The target is the transcription factor Pcc1 from Thermoprotei: MQIQGDIIVNLDSFKTAKIMYEALNPEVKSAPSYRSKSSIFLEKSKIIITVNANDVTSFRAAVNSYLRLIHVISEVLSLT

The starting antibody Fv, with heavy (HC) and light (LC) chains each numbered sequentially, is: VH: QVQLVQSGAEVKKPGASVKVSCKASGYTLTDGLMHWVRQAPGQGLEYMGWINPERDKTNYAQKFQGRVTMTRDTSISTVYMEVRRLRSDDTAVYYCATGFGVLDVWGQGTLVTVSS VL: DIVMTQSPSSLSASVGDRVTITCRASQNVDDLLHWYQHEPGKAPKLLIYAADSLQGGVTSRFSGSGSGTDFTLTISTLQPEDFATYYCLQGDDDPYTFGGGTKVDIK

Co-folded model of the target and the binder:
């Protein structure tokens, strides 16, 4: 079984998107490759994280991890 | 650290083609667009287009549409830019650059000289 | 294509002077306007991105301002190493387009 999904984050500006991208990129690059692979793309004010996984459990784990990190980064950005 | 290393200078005759390579290190090629920019002697910077290595999509400035082809080989972290049907006014230094549309990391440049 | 009108095309100034360079876009580009320094024989160097954000490692003598269609690059205290040509780039609409450049000569 192969599962693919995209997490699309639309931000208010390129500056905000670039900050979030730079915070997410290390996590995406360190993700385990044996059960899932992820990539991250920044275009203007939009971030796209593509997750490919071998099963639903691995897919959900990766997505949840990225969503938690996106939430934390969003909270930090709102305070600035 | 992110580096872009381009292939060496080339001398070509009018009507020939040139293919310039751009190899990325410290950067995953599929993370963003690779842009190409040139500068002819005594001229300003001229934007040529981009390739999205992840989606294998391209966008060329109108002046280059039909003569320029950008390709990639992600297995060796390399993008190629080919200009066909070269003219003397294609003499320029050609740069690759990346950085999420900001073009903050540049290759060292490749001089292409087109002469009879 | 978005036309970027950059002015002046050249200027001469003394060390210590405040220098301003402008770019005007033919349509709104939001804050997707970037400034580059280019010296002959070298690759262009990003100075300011997104209109007013200073790139890491760039001296704070450089600053940017503006949004929409009108943008300014300022060199607060011109130094001998600032001899170069400066370009704006819009990255809002394809194809991206550079301004015509501003050559800064040090008196």
């Amino acid at each position: 079984m192969q599962i693919q999904g995209d997490i699309i984050v639309n931000l208010d500006s390129f500056k905000t998107a670039k900050i979030m991208y730079e915070a997410l990129n290390p996590e995406v690059k360190s993700a385990p490759s044996y059960r899932s692979k992820s990539s991250i793309f920044l275009e203007k004010s939009k971030i796209i994280i593509t997750v490919n996984a071998n099963d639903v459990t691995s897919f959900r784990a990766a997505v949840n991890s990225y969503l938690r990190l996106i939430h934390v980064i969003s909270e930090v950005l709102s305070l600035t | 650290q992110v580096q872009l290393v381009q292939s060496g200078a080339e001398v070509k005759k009018p009507g020939a083609s040139v293919k310039v390579s751009c190899k990325a290190s410290g950067y995953t090629l599929t993370d963003g667009l690779m842009h190409w920019v040139r500068q002819a002697p005594g001229q300003g910077l001229e934007y040529m287009g981009w390739i999205n290595p992840e989606r294998d999509k391209t966008n060329y400035a109108q002046k280059f549409q039909g003569r320029v082809t950008m390709t990639r080989d992600t297995s060796i972290s390399t993008v190629y830019m080919e200009v066909r049907r070269l003219r003397s006014d294609d003499t320029a230094v050609y740069y690759c650059a990346t950085g999420f549309g900001v073009l903050d990391v540049w290759g060292q440049g490749t001089l292409v000289t087109v002469s009879s | 294509d978005i036309v970027m009108t950059q002015s002046p095309s050249s200027l001469s100034a003394s060390v210590g002077d405040r220098v301003t360079i402008t770019c005007r876009a033919s349509q709104n580009v939001d804050d997707l306007l970037h400034w580059y320094q280019h010296e002959p024989g070298k690759a262009p160097k990003l100075l300011i991105y997104a209109a007013d954000s200073l790139q890491g490692g760039v001296t704070s003598r450089f600053s940017g301002s503006g949004s929409g269609t009108d943008f300014t690059l300022t060199i607060s205290t011109l130094q001998p190493e600032d001899f170069a040509t400066y370009y704006c780039l819009q990255g809002d609409d394809d194809p991206y387009t550079f301004g015509g450049g501003t050559k800064v000569d040090i008196k």

All structures and binding effects here are computed predictions, still to be tested by experiment.

HC Phe100, in CDR-H3, rests against target Tyr21 and Leu42. What does HC Phe100→Leu do?

It is predicted to improve binding, and this mutant becomes the best design so far. Leucine keeps the contact with Tyr21 but gives up Leu42. A less bulky side chain may fit more easily between the target's helix and strand.

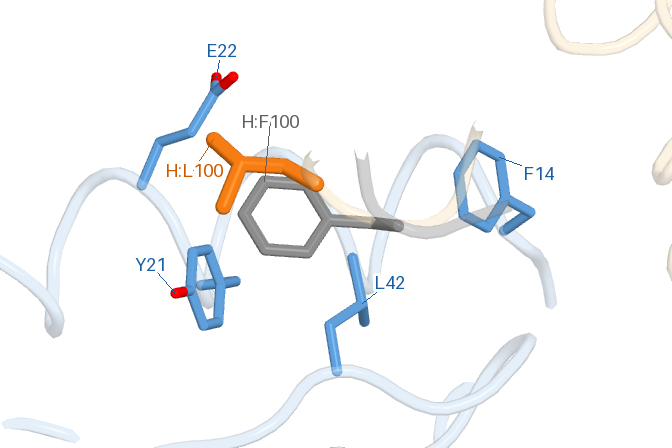
HC Phe100→Leu beside target Phe14, Tyr21, Glu22 and Leu42, with the old side chain gray, the new one orange and target residues blue. In every panel, a dashed line is a polar contact in that particular model; the text counts only contacts that most of the models share.

How does HC Thr30→Phe + HC Leu33→Gln + LC Asp94→Ser fare, given that HC Leu33 lies against target Phe41, while the threonine and aspartate only graze target Ile40 and Lys44, respectively?

Predicted binding is about the same, and the substitutions are dropped. HC Gln33 still covers Phe41, the other new residues make no lasting contact, and LC Asp92 gains a salt bridge to Lys44. Glutamine's methylene groups may stand in for leucine against the ring.

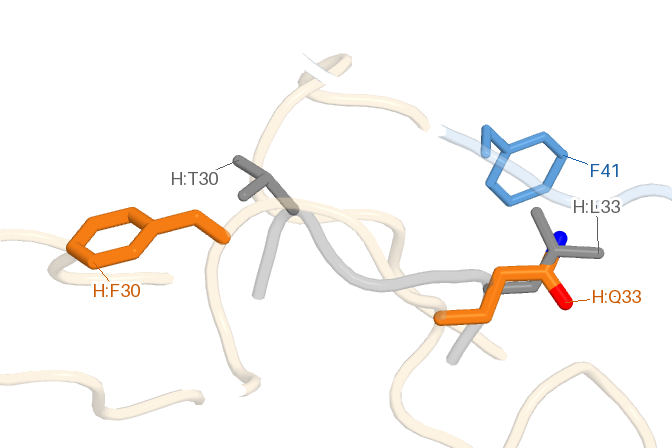
HC Leu33→Gln and HC Thr30→Phe with target Phe41.

HC Asp31 forms a salt bridge with target Lys29, and LC Asp31 hydrogen-bonds to the target's Phe14 backbone. HC Gly101 brushes target Phe14 and Leu42, and LC Asp93 brushes target Lys44. What follows from HC Asp31→Glu + HC Gly101→Val + LC Asp31→Glu + LC Asp93→Ser?

Little change in binding is predicted, so none is kept. Both glutamates preserve the aspartates' interactions, and LC Ser93 stays marginal. HC Val101 meets target Lys18 while HC Val102 loses Phe14, a trade that may roughly cancel.

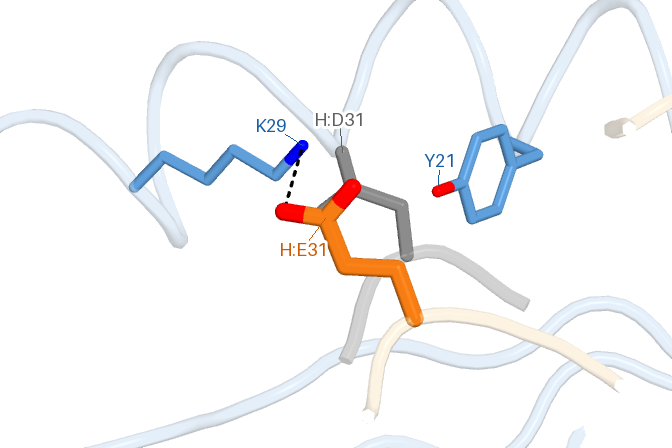
HC Asp31→Glu with target Tyr21 and Lys29.

What about HC Gly32→Gln + HC Leu100→Glu + HC Gly101→Leu + LC Asp31→Phe? In that order, the old residues skim target Phe41, contact Tyr21, skim Phe14 and Leu42, and hydrogen-bond to the Phe14 backbone.

This mutant is predicted to impair binding severely and is discarded. It cannot be placed reliably on the target. Charge beside a hydrophobic patch, bulk in place of glycines and a lost hydrogen-bonding group are all possible causes, and they cannot be separated.

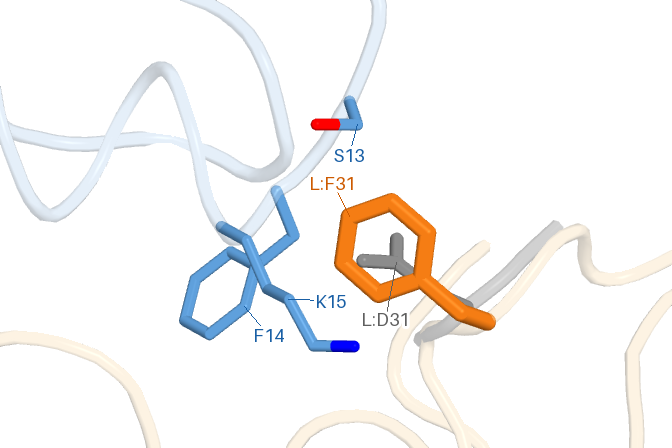
LC Asp31→Phe, laid onto the earlier design's pose, with target Ser13, Phe14 and Lys15.

HC Asn52, in CDR-H2, has only a glancing contact with target Phe41. What is the effect of HC Asn52→Pro?

The substitution is predicted to impair binding and is set aside. The model finds no dependable binding geometry. Proline restricts the backbone and lacks an amide hydrogen, so it may distort the loop.

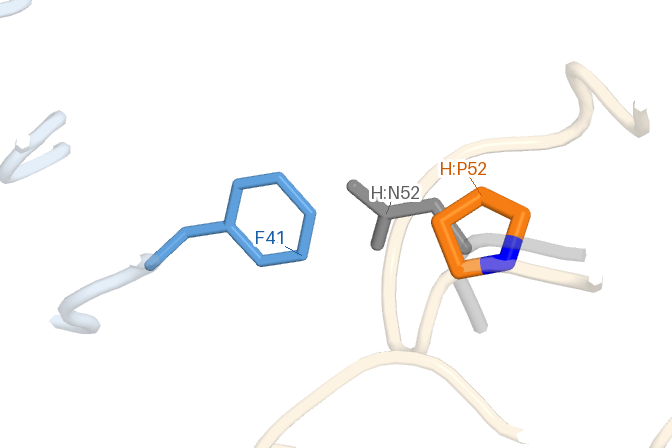
HC Asn52→Pro near target Phe41.

How does binding respond to LC Asp52→Ala, at a CDR-L2 position that forms a salt bridge with target Lys15?

It is predicted to stay about level, and the aspartate is retained. Alanine makes no consistent contact, while LC His34 gains one with target Phe14. Either that compensates, or the salt bridge contributes little, as is common for pairs exposed to water.

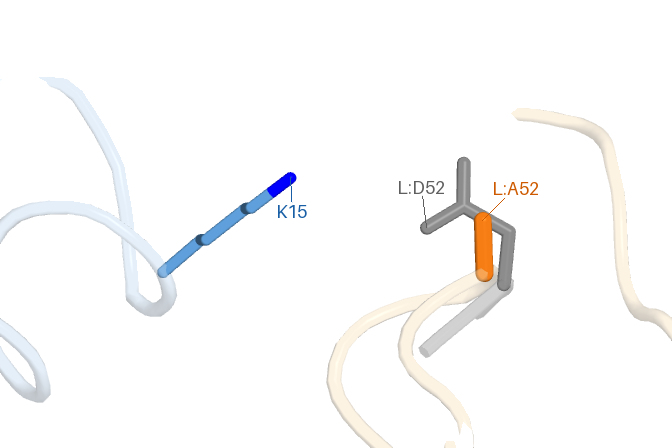
LC Asp52→Ala with target Lys15.

LC Gly91, in CDR-L3, just reaches target Lys44. What happens with LC Gly91→Asp?

Aspartate is predicted to impair binding, so glycine stays. No trustworthy pose emerges. Although an acid near a lysine looks attractive, the loop may need glycine's small size or backbone freedom.

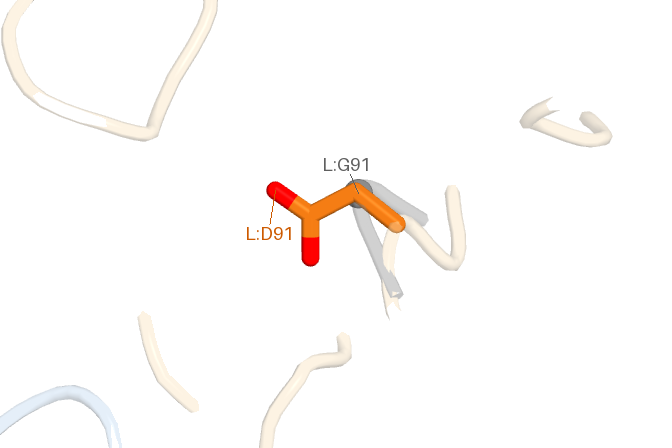
LC Gly91→Asp, with no target residue close enough to be drawn.

What does HC Thr30→Glu do at a CDR-H1 position in faint contact with target Ile40?

It leaves predicted binding essentially unchanged and is not adopted. Like phenylalanine earlier, glutamate forms no stable contact, which suggests that this position lies outside the working interface.

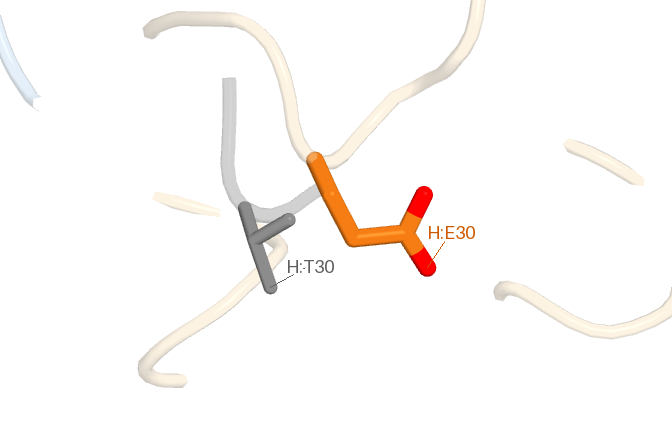
HC Thr30→Glu, with no target residue close enough to be drawn.

LC Ser53, in CDR-L2, lightly touches target Lys15. How does LC Ser53→Asn compare with the best design so far?

This mutant is predicted to impair binding and goes no further. Its placement on the target is uncertain. Space may be limited here, but the serine's slight contact does not explain the result.

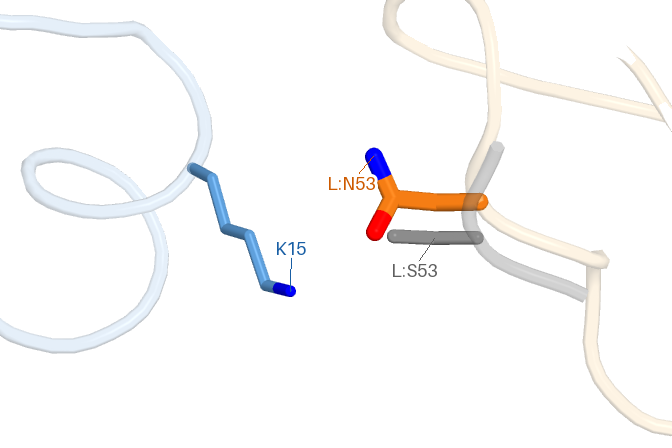
LC Ser53→Asn near target Lys15.

What comes of HC Gly101→Asn, where the glycine brushes target Phe14 and Leu42?

Asparagine is predicted to improve binding, giving a new best design so far. It hydrogen-bonds to target Lys18, and LC Asp94 gains a salt bridge to target Lys44. A compact amide probably helps by offering a polar partner that glycine, lacking a side chain, could not.

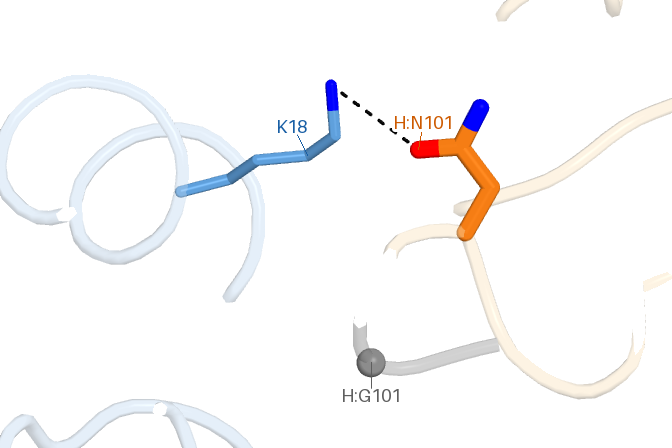
HC Gly101→Asn with target Lys18, the old binder laid onto the new pose.

HC Leu100 now lies against target Lys18, Tyr21 and Leu42, and HC Asp104 has no regular partner. LC Leu32 contacts target Phe14 and Lys44, and LC Asp92 makes a backbone hydrogen bond with Lys44. What is the result of HC Leu100→Asn + HC Asp104→Glu + LC Leu32→Ile + LC Asp92→Tyr?

Together they are predicted to improve binding, and all are carried forward. HC Asn100 nestles against target Phe41 and Leu42 and hydrogen-bonds to the Leu42 backbone. The longer HC Glu104 forms a salt bridge with Lys18, although it also approaches the like-charged target Glu22. LC Ile32 keeps leucine's contacts, and LC Tyr92 keeps the backbone bond while leaning on Lys44.

HC Asn101 exchanges its Lys18 bond for one to the Lys44 backbone, and settles against Phe14 and Lys44. Hydrogen bonds from HC Arg55 to target Thr50 and from LC Ala50 to Lys15 disappear. Anchoring CDR-H3 to the target's backbone may outweigh those losses, but no single substitution can be credited.

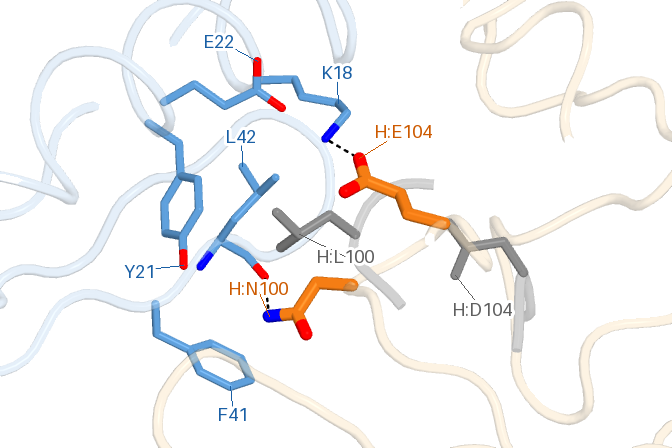
HC Leu100→Asn and HC Asp104→Glu with target Lys18, Tyr21, Glu22, Phe41 and Leu42.

How does HC Glu54→Lys + HC Arg55→Thr + LC Gln55→Lys fare, when the glutamate grazes target Ser39 and the other two have no persistent contact?

The set is predicted to improve binding and becomes the best design so far. HC Lys54 hydrogen-bonds to Ser39, while HC Thr55 and LC Lys55 remain unengaged. That bond is a plausible contributor, though indirect effects of the other substitutions cannot be excluded.

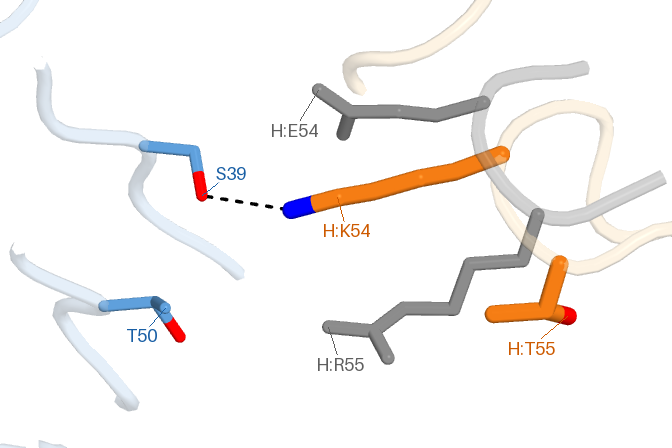
HC Glu54→Lys and HC Arg55→Thr with target Ser39 and Thr50.

HC Asn52 skims target Phe41, HC Val102 sits against target Phe14, LC Ser53 skims target Lys15, and LC Asp93 now has a salt bridge to target Lys44. What does HC Asn52→Lys + HC Val102→Asp + LC Ser53→Arg + LC Asp93→Glu do?

It is predicted to impair binding greatly and is not kept. HC Lys52 meets Phe41, HC Asp102 pairs with target Lys18, and LC Arg53 lies along target Lys15 and Ile19. However, LC Glu93 loses Lys44, position 102 of the HC leaves Phe14, and HC Asn100 and Asn101 lose their bonds to the target's backbone. The new contacts apparently cannot make up for a loosened CDR-H3.

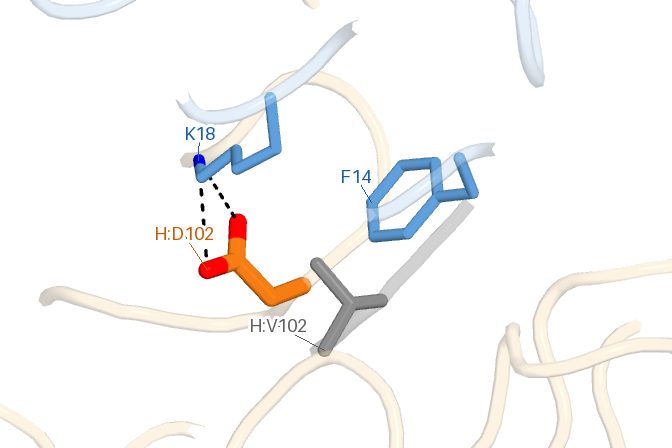
HC Val102→Asp with target Phe14 and Lys18.

What happens with HC Asp31→Phe + HC Gly32→Glu + HC Val102→Tyr + LC Asp31→Arg? HC Asp31 pairs with target Lys29, HC Gly32 has no firm contact, and HC Val102 touches target Phe14. LC Asp31 also touches Phe14 and hydrogen-bonds to the target backbone there and at Lys15.

The combination is predicted to impair binding sharply and is abandoned. No reliable complex is modelled. Removing acids near lysines and crowding Phe14 with tyrosine could each contribute.

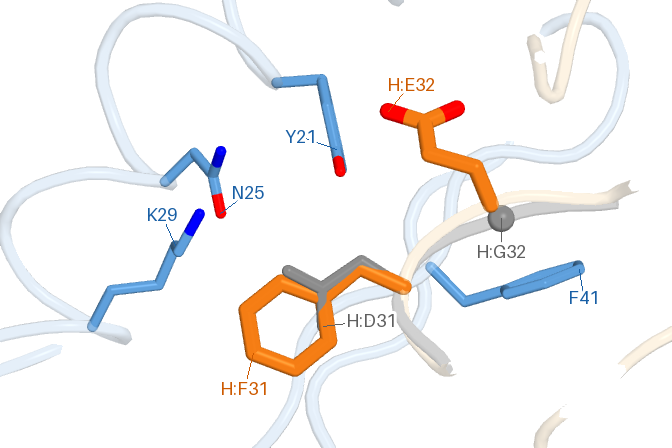
HC Asp31→Phe and HC Gly32→Glu, laid onto the earlier design's pose, with target Tyr21, Asn25, Lys29 and Phe41.

LC Tyr49, a framework residue, lies against target Lys18. What is the effect of LC Tyr49→Arg?

This substitution alone is predicted to impair binding severely, so tyrosine remains. The mutant has no well-defined pose. An aromatic ring suits both lysine's hydrocarbon stem and its charge, whereas arginine probably repels it.

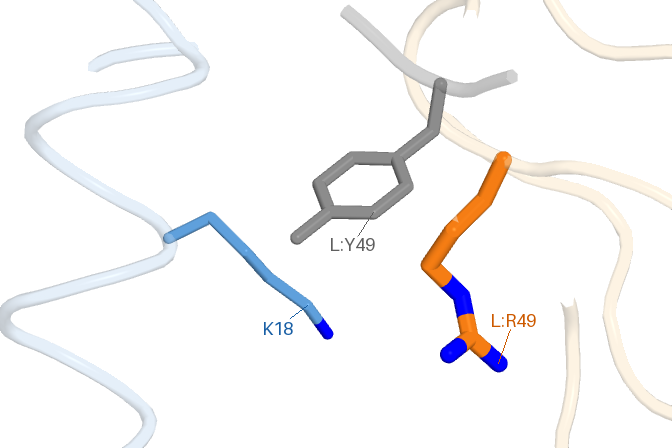
LC Tyr49→Arg with target Lys18.

HC Asn100 contacts target Phe41 and Leu42 and hydrogen-bonds to the Leu42 backbone. How does HC Asn100→Met fare?

Methionine is predicted to impair binding by a wide margin and is not adopted. It touches the same residues but loses the hydrogen bond. Because nothing else was substituted, this suggests that a short side chain able to bond to the strand matters more than hydrophobic contact.

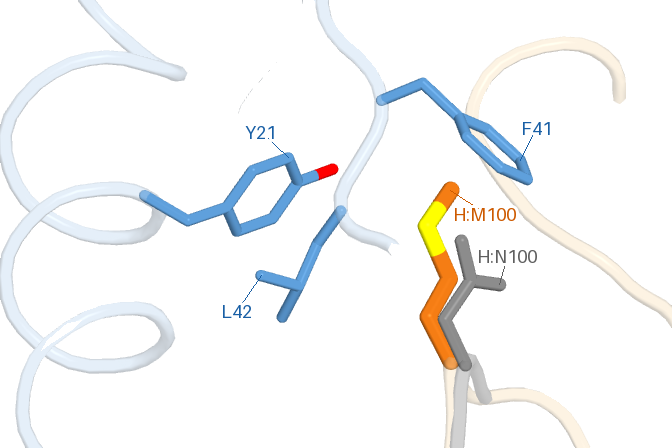
HC Asn100→Met with target Tyr21, Phe41 and Leu42.

What follows from HC Asn100→Tyr + HC Glu104→Lys + LC Asp94→Asn? The asparagine bonds to the target's Leu42 backbone, the glutamate pairs with target Lys18 near Glu22, and the aspartate currently has no stable partner.

These substitutions are predicted to impair binding heavily and are dropped. The binding geometry cannot be established. A large ring replacing the amide and a positive charge facing Lys18 are both plausible causes.

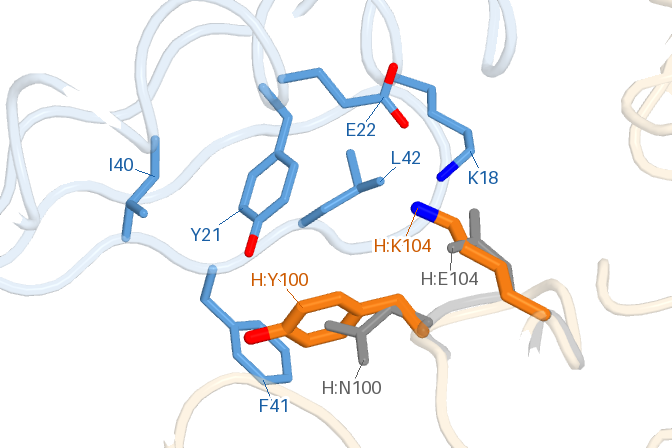
HC Asn100→Tyr and HC Glu104→Lys, laid onto the earlier design's pose, with target Lys18, Tyr21, Glu22, Ile40, Phe41 and Leu42.

The best design overall carries HC Glu54→Lys + HC Arg55→Thr + HC Phe100→Asn + HC Gly101→Asn + HC Asp104→Glu + LC Leu32→Ile + LC Gln55→Lys + LC Asp92→Tyr. It is predicted to bind far better than the start, with moderate confidence in the modelled interface.

Its sequence is: VH: QVQLVQSGAEVKKPGASVKVSCKASGYTLTDGLMHWVRQAPGQGLEYMGWINPKTDKTNYAQKFQGRVTMTRDTSISTVYMEVRRLRSDDTAVYYCATGNNVLEVWGQGTLVTVSS VL: DIVMTQSPSSLSASVGDRVTITCRASQNVDDILHWYQHEPGKAPKLLIYAADSLKGGVTSRFSGSGSGTDFTLTISTLQPEDFATYYCLQGYDDPYTFGGGTKVDIK

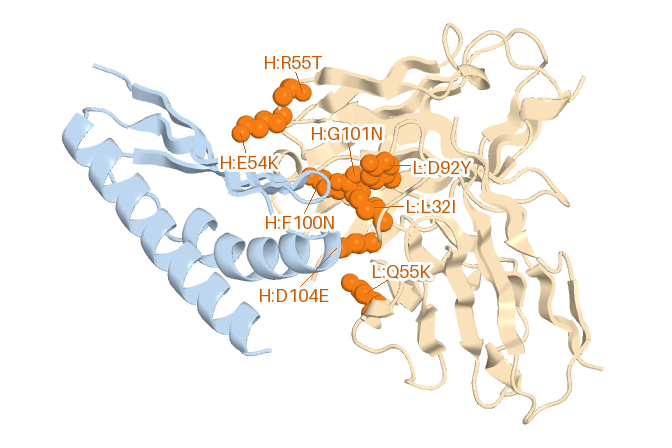
The whole final complex, with the target pale blue, the binder pale orange and side chains that differ from the start as orange spheres.

On this target, the predictions favor short amides at HC 100 and 101 that hydrogen-bond to the backbone of target Leu42 and Lys44. They favor compact nonpolar residues around target Phe14, supplied by HC Val102, LC Ile32 and LC Ala50, with HC Leu33 covering target Phe41.

The target's lysines are best met by rings and acids: LC Tyr49 and HC Glu104 at Lys18, LC Tyr92 and LC Asp93 at Lys44, HC Asp31 at Lys29, and LC Asp31 at the backbone of Phe14 and Lys15. HC Lys54 adds a hydrogen bond to target Ser39, while HC 30 and LC 52 appear tolerant of change.

The predictions disfavor positive charge facing target Lys18, long or bulky replacements for HC Asn100, proline at HC 52, aspartate at LC 91 and asparagine at LC 53. Residues with only slight target contact are therefore not always free to change.